Designing a nanobody against a DUF3558 domain-containing protein

The target is a DUF3558 domain-containing protein from Amycolatopsis: MDPCSLLDPADRSTAGLNVLGVAKEINGARACDWTVPATFGVTITVDERNGLADLEVARKTATKTKVGGRDALKVADKKAADGTCAVLLGMGEKASVQIDVSNTNFTDTPLACERAVTVAGLAEPKLP

The starting nanobody, numbered sequentially along its chain: EVQLVESGGGLVQPGGSLRLSCAASGRTSGAQFMGWYRQAPGKGRELVAGINGFGTLTGYADSVKGRFTISRDNAKNTLYLQMNSLRPEDTAVYYCAFRFSYARPKGSPESLYWGQGTLVTVSS

All structures and outcomes here come from prediction rather than measurement.

Q: What does p.Phe54Asp, in the binder's CDR2 loop, do to the starting template?

A: It is predicted to be deleterious. Phe54 rests against target Lys24, Ile26, Asp33 and Thr43. Aspartate gives up that packing and brings a negative charge close to target Asp33, which probably repels it.

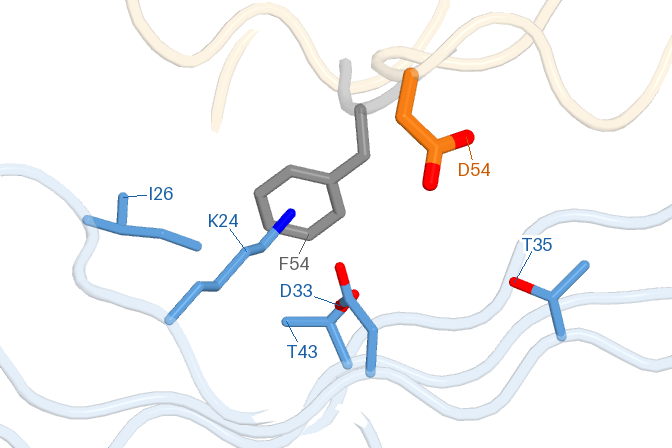
p.Phe54Asp with target Lys24, Ile26, Asp33 and Thr43, showing the old side chain in gray, the new in orange and target residues in blue. Throughout, dashed lines are the polar contacts of just the one model drawn; the text counts only contacts that most of the models share.

Q: How does p.Phe33Leu fare in CDR1?

A: It ranks higher and becomes the template. Leucine still packs against target Asp82 but no longer against Phe106, while binder Arg99 gains a salt bridge to target Asp77. The smaller side chain may let its neighbours settle more favorably.

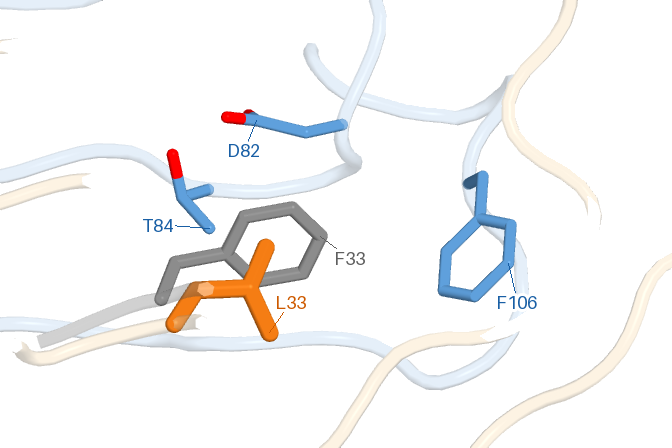
p.Phe33Leu with target Asp82, Thr84 and Phe106.

Q: What about p.Ser108Leu/p.Leu112Val in CDR3?

A: The modelled interface deteriorates. Residue 108 only grazes target Glu56 either way, while the shorter Val112 loses light contact with target Asp77 and Ala80. Binder framework residue Tyr37 also loses its hydrogen bond to the Ala80 backbone. Neither mutation can be blamed alone.

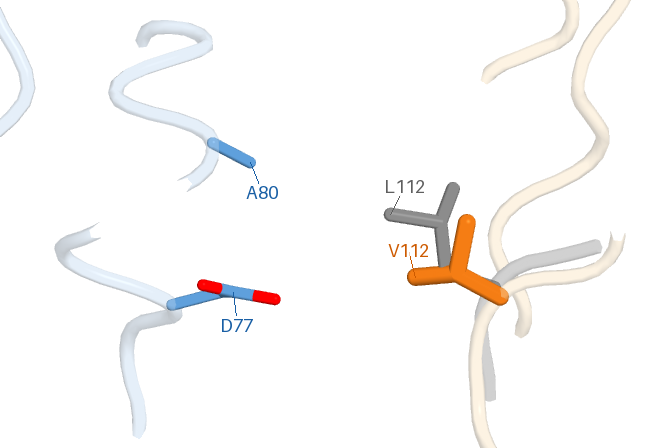
p.Leu112Val with target Asp77 and Ala80.

Q: What follows from p.Tyr102Leu/p.Glu110Pro, also in CDR3?

A: This design is predicted to bind better and becomes the template. Leu102 keeps tyrosine's packing against target Val75, Ala76 and Asp77, without its hydrogen bonds to Thr84 and the Asp77 backbone. Binder Arg99 now bonds to that threonine. Residue 110 makes no lasting contact in either form, though proline might stiffen the loop. The credit belongs to the pair.

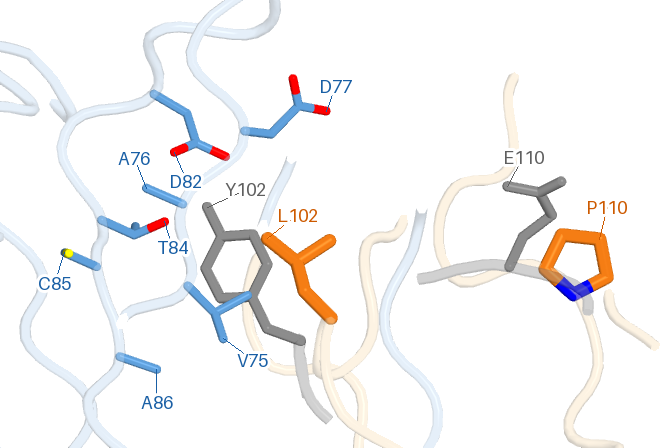
p.Tyr102Leu/p.Glu110Pro with target Val75, Ala76, Asp77 and Thr84.

Q: How does CDR3 respond to p.Ser108Gly?

A: The design ranks lower. Serine's faint contact with target Glu56 disappears, as does the backbone hydrogen bond from binder Gly107 to that glutamate. Consecutive glycines may leave the loop too flexible.

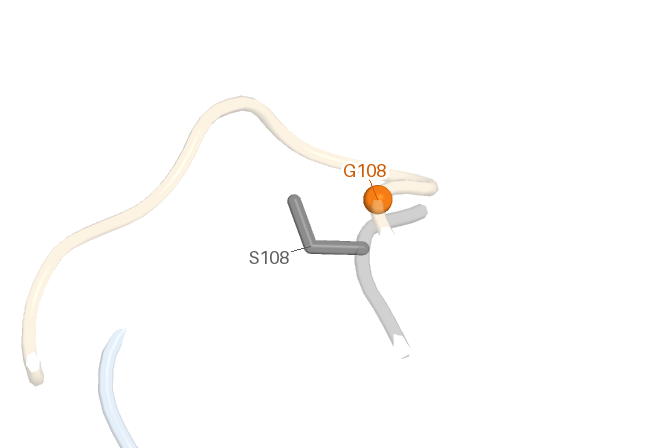
A close-up of p.Ser108Gly.

Q: What happens with p.Phe54Leu/p.Gly107Leu, in CDR2 and CDR3?

A: It is predicted to bind far worse. Leu54 reaches target Lys24 and Asp33 but misses Ile26 and Thr43, which the broader ring covers. Leu107 loses glycine's backbone hydrogen bond to target Glu56. Both losses plausibly contribute.

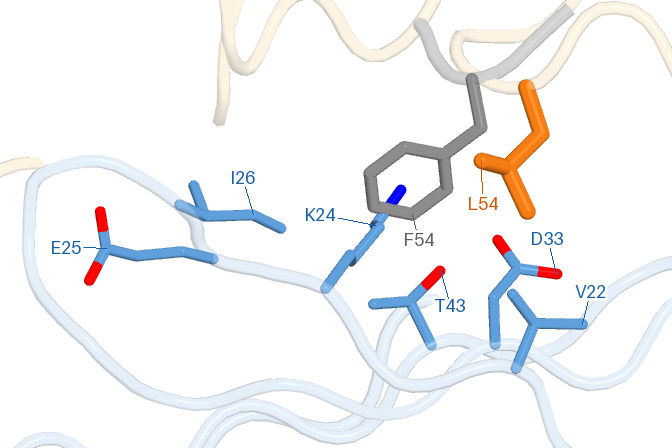
p.Phe54Leu with target Lys24, Ile26, Asp33 and Thr43.

Q: And p.Ser29Leu/p.Thr56Ile, in CDR1 and CDR2?

A: The modelled interface deteriorates sharply. Residue 29 just brushes target Asn27 before and after. Ile56 keeps packing against target Thr35 but lacks the hydroxyl that hydrogen-bonds to target Asp33 and Thr35. That loss is a plausible cause, although no design separates the mutations.

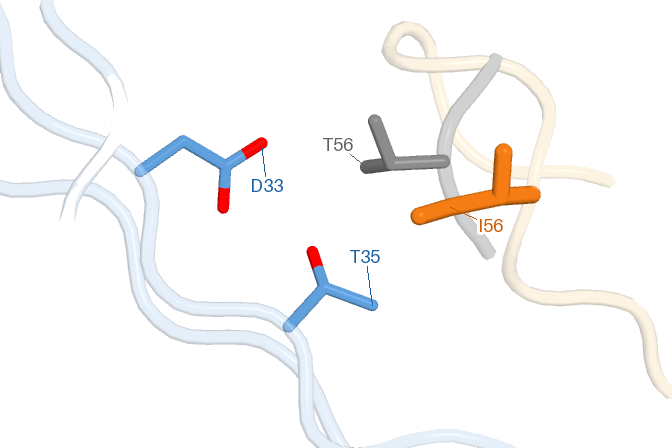
p.Thr56Ile with target Asp33 and Thr35.

Q: What is the effect of p.Gly59Val in CDR2?

A: It ranks far lower. Gly59 lightly touches target Thr104 and Phe106. With valine, the binder cannot be placed reliably, so its contacts are unknown. There may be no room for a branched side chain.

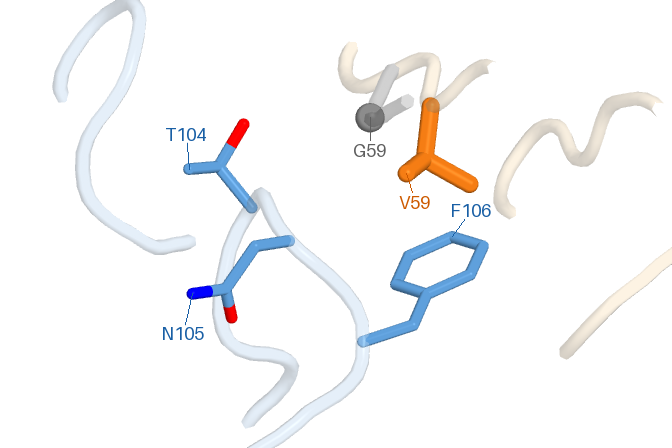
p.Gly59Val with target Thr104, Asn105 and Phe106.

Q: Where does p.Leu33Pro/p.Ser108Leu, in CDR1 and CDR3, land?

A: The pair is predicted to be strongly deleterious. Packing at residue 33 shifts from target Asp82 to Thr84, and residue 108 loses its slight contact with target Glu56. Hydrogen bonds from binder Gln32 to target Asp100 and from binder Arg99 to target Thr84 vanish, although binder Arg104 gains a salt bridge to Glu56. Proline may distort the backbone, but its effect is not isolated.

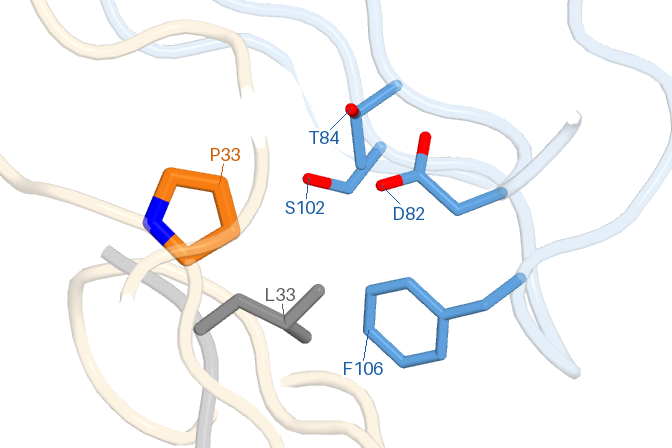
p.Leu33Pro with target Asp82, Thr84, Ser102 and Phe106.

Q: What does p.Phe54Gln do in CDR2?

A: It is predicted to bind worse. Glutamine packs against target Asp33 alone, giving up Lys24, Ile26 and Thr43. A flexible polar side chain seems a poor substitute for the flat ring, even without a charge.

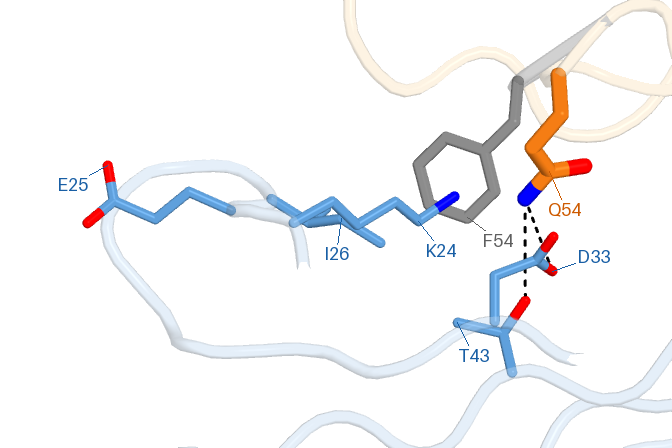
p.Phe54Gln with target Lys24, Ile26, Asp33 and Thr43.

Q: How does p.Leu112Tyr in CDR3 compare with the template?

A: The modelled interface improves, making this the new template. Leu112 has no persistent target contact in the preceding template, whereas tyrosine hydrogen-bonds to target Asp77. Its length and hydroxyl appear well suited to reaching this acidic residue.

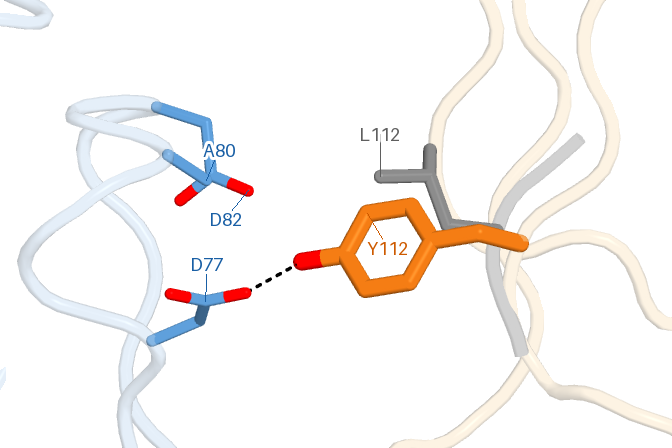
p.Leu112Tyr with target Asp77, Ala80 and Asp82.

Q: What comes of p.Ala103Gln/p.Tyr112Asn in CDR3?

A: The design ranks lower. Gln103 retains alanine's contact with target Leu88 and adds a hydrogen bond to target Asp100. However, the shorter Asn112 loses the bond to target Asp77, and binder Ser101 loses its bond to target Gln98. These losses may outweigh the gain.

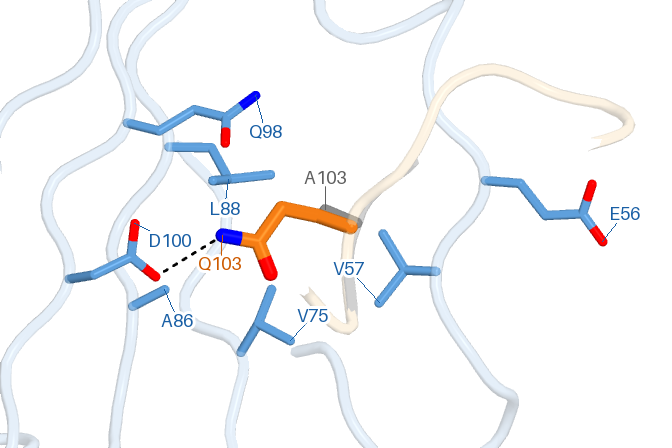
p.Ala103Gln with target Leu88, Gln98 and Asp100.

Q: How does p.Thr58Tyr fare in CDR2?

A: It is predicted to be neutral. Either side chain merely skims target Thr104, so the added ring apparently finds little to pack against.

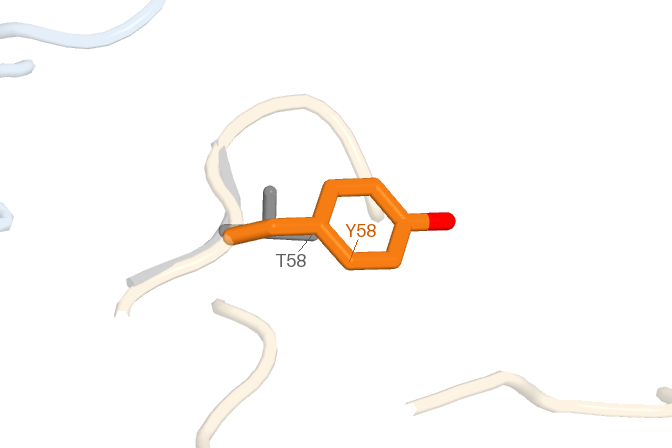
A close-up of p.Thr58Tyr.

Q: What about p.Arg27His in CDR1?

A: The ranking is essentially unchanged. Both residues make only glancing contact with target Asn27, suggesting that arginine's charge matters little here.

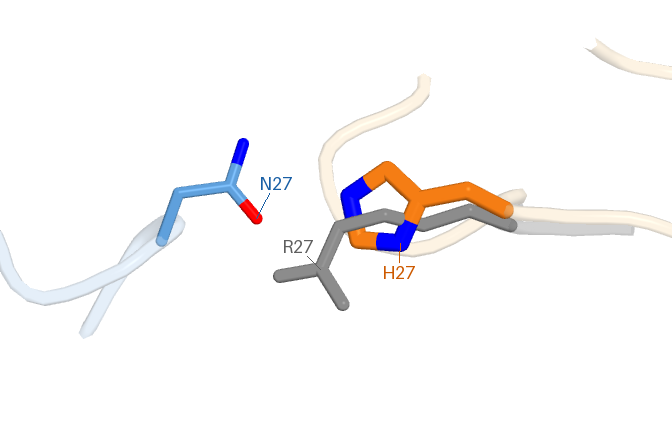
p.Arg27His with target Asn27.

Q: What happens with p.Pro105Met in CDR3?

A: Predicted binding stays about the same. Methionine keeps proline's contact with target Asn50 but loses Leu55. Elsewhere, binder Leu33 and Asn52 gain packing against target Phe106 while binder Leu47 loses contact with target Asp82, so the changes may cancel. The template keeps proline.

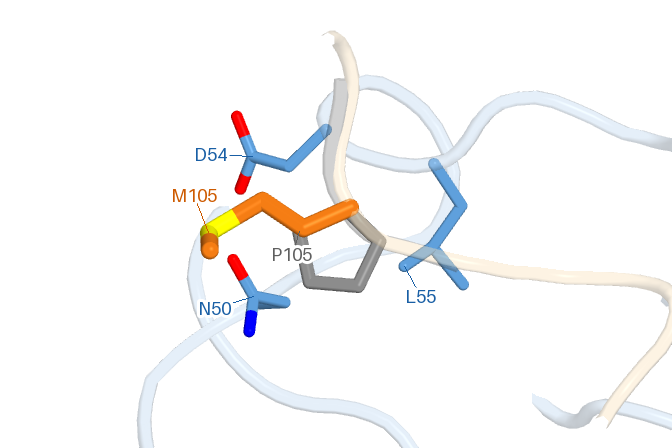
p.Pro105Met with target Asn50, Asp54 and Leu55.

Q: What is the effect of p.Ala103Ile in CDR3?

A: It is predicted to be neutral, and the template stands. Alanine packs against target Leu88, and the larger isoleucine also reaches target Leu55, Val75 and Gln98. Binder Ser29 and Pro105 lose contacts with target Asn27 and Asn50, respectively, but the contacts do not clearly explain why the extra packing brings no gain.

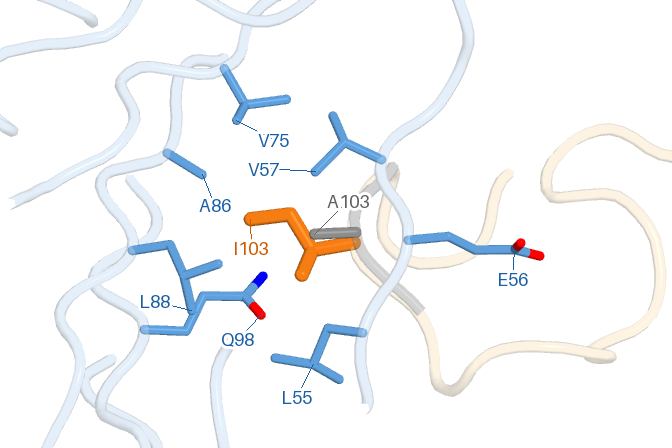
p.Ala103Ile with target Leu55, Val75, Leu88 and Gln98.

The best design carries p.Phe33Leu/p.Tyr102Leu/p.Glu110Pro/p.Leu112Tyr. It ranks far higher than the start, and its interface is confidently predicted.

Its sequence is: EVQLVESGGGLVQPGGSLRLSCAASGRTSGAQLMGWYRQAPGKGRELVAGINGFGTLTGYADSVKGRFTISRDNAKNTLYLQMNSLRPEDTAVYYCAFRFSLARPKGSPPSYYWGQGTLVTVSS

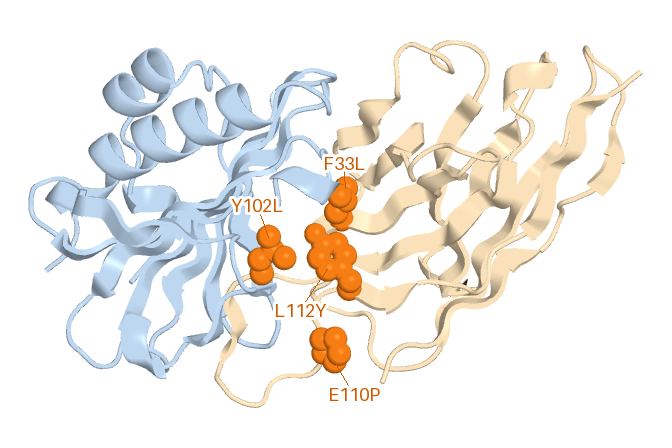
The final complex, with the target pale blue, the binder pale orange and side chains that differ from the start as orange spheres.

What does this target want from a binder? In CDR2, the predictions favor an aromatic ring at 54 against target Lys24, Ile26, Asp33 and Thr43, glycine at 59, and probably a hydroxyl at 56 for target Thr35. In CDR1, they prefer leucine to phenylalanine at 33, beside target Asp82. In CDR3, they favor a long hydrogen-bond donor, tyrosine, at 112 for target Asp77, and the pairing of Pro110 with a Leu102 that packs along target Val75 to Asp77.

The modelled interface also includes packing by binder Leu47 and Leu57 and a salt bridge from binder Arg99 to target Asp82, none tested by mutation, along with CDR3 backbone hydrogen bonds to target Asp54, Glu56 and Ala58. The predictions argue against acidic or polar replacements at binder position 54, valine at 59 and glycine at 108. From paired mutations only, they also discourage proline at 33 and leucine at 107. Extra bulk at 58, 103 or 105 brings no predicted benefit.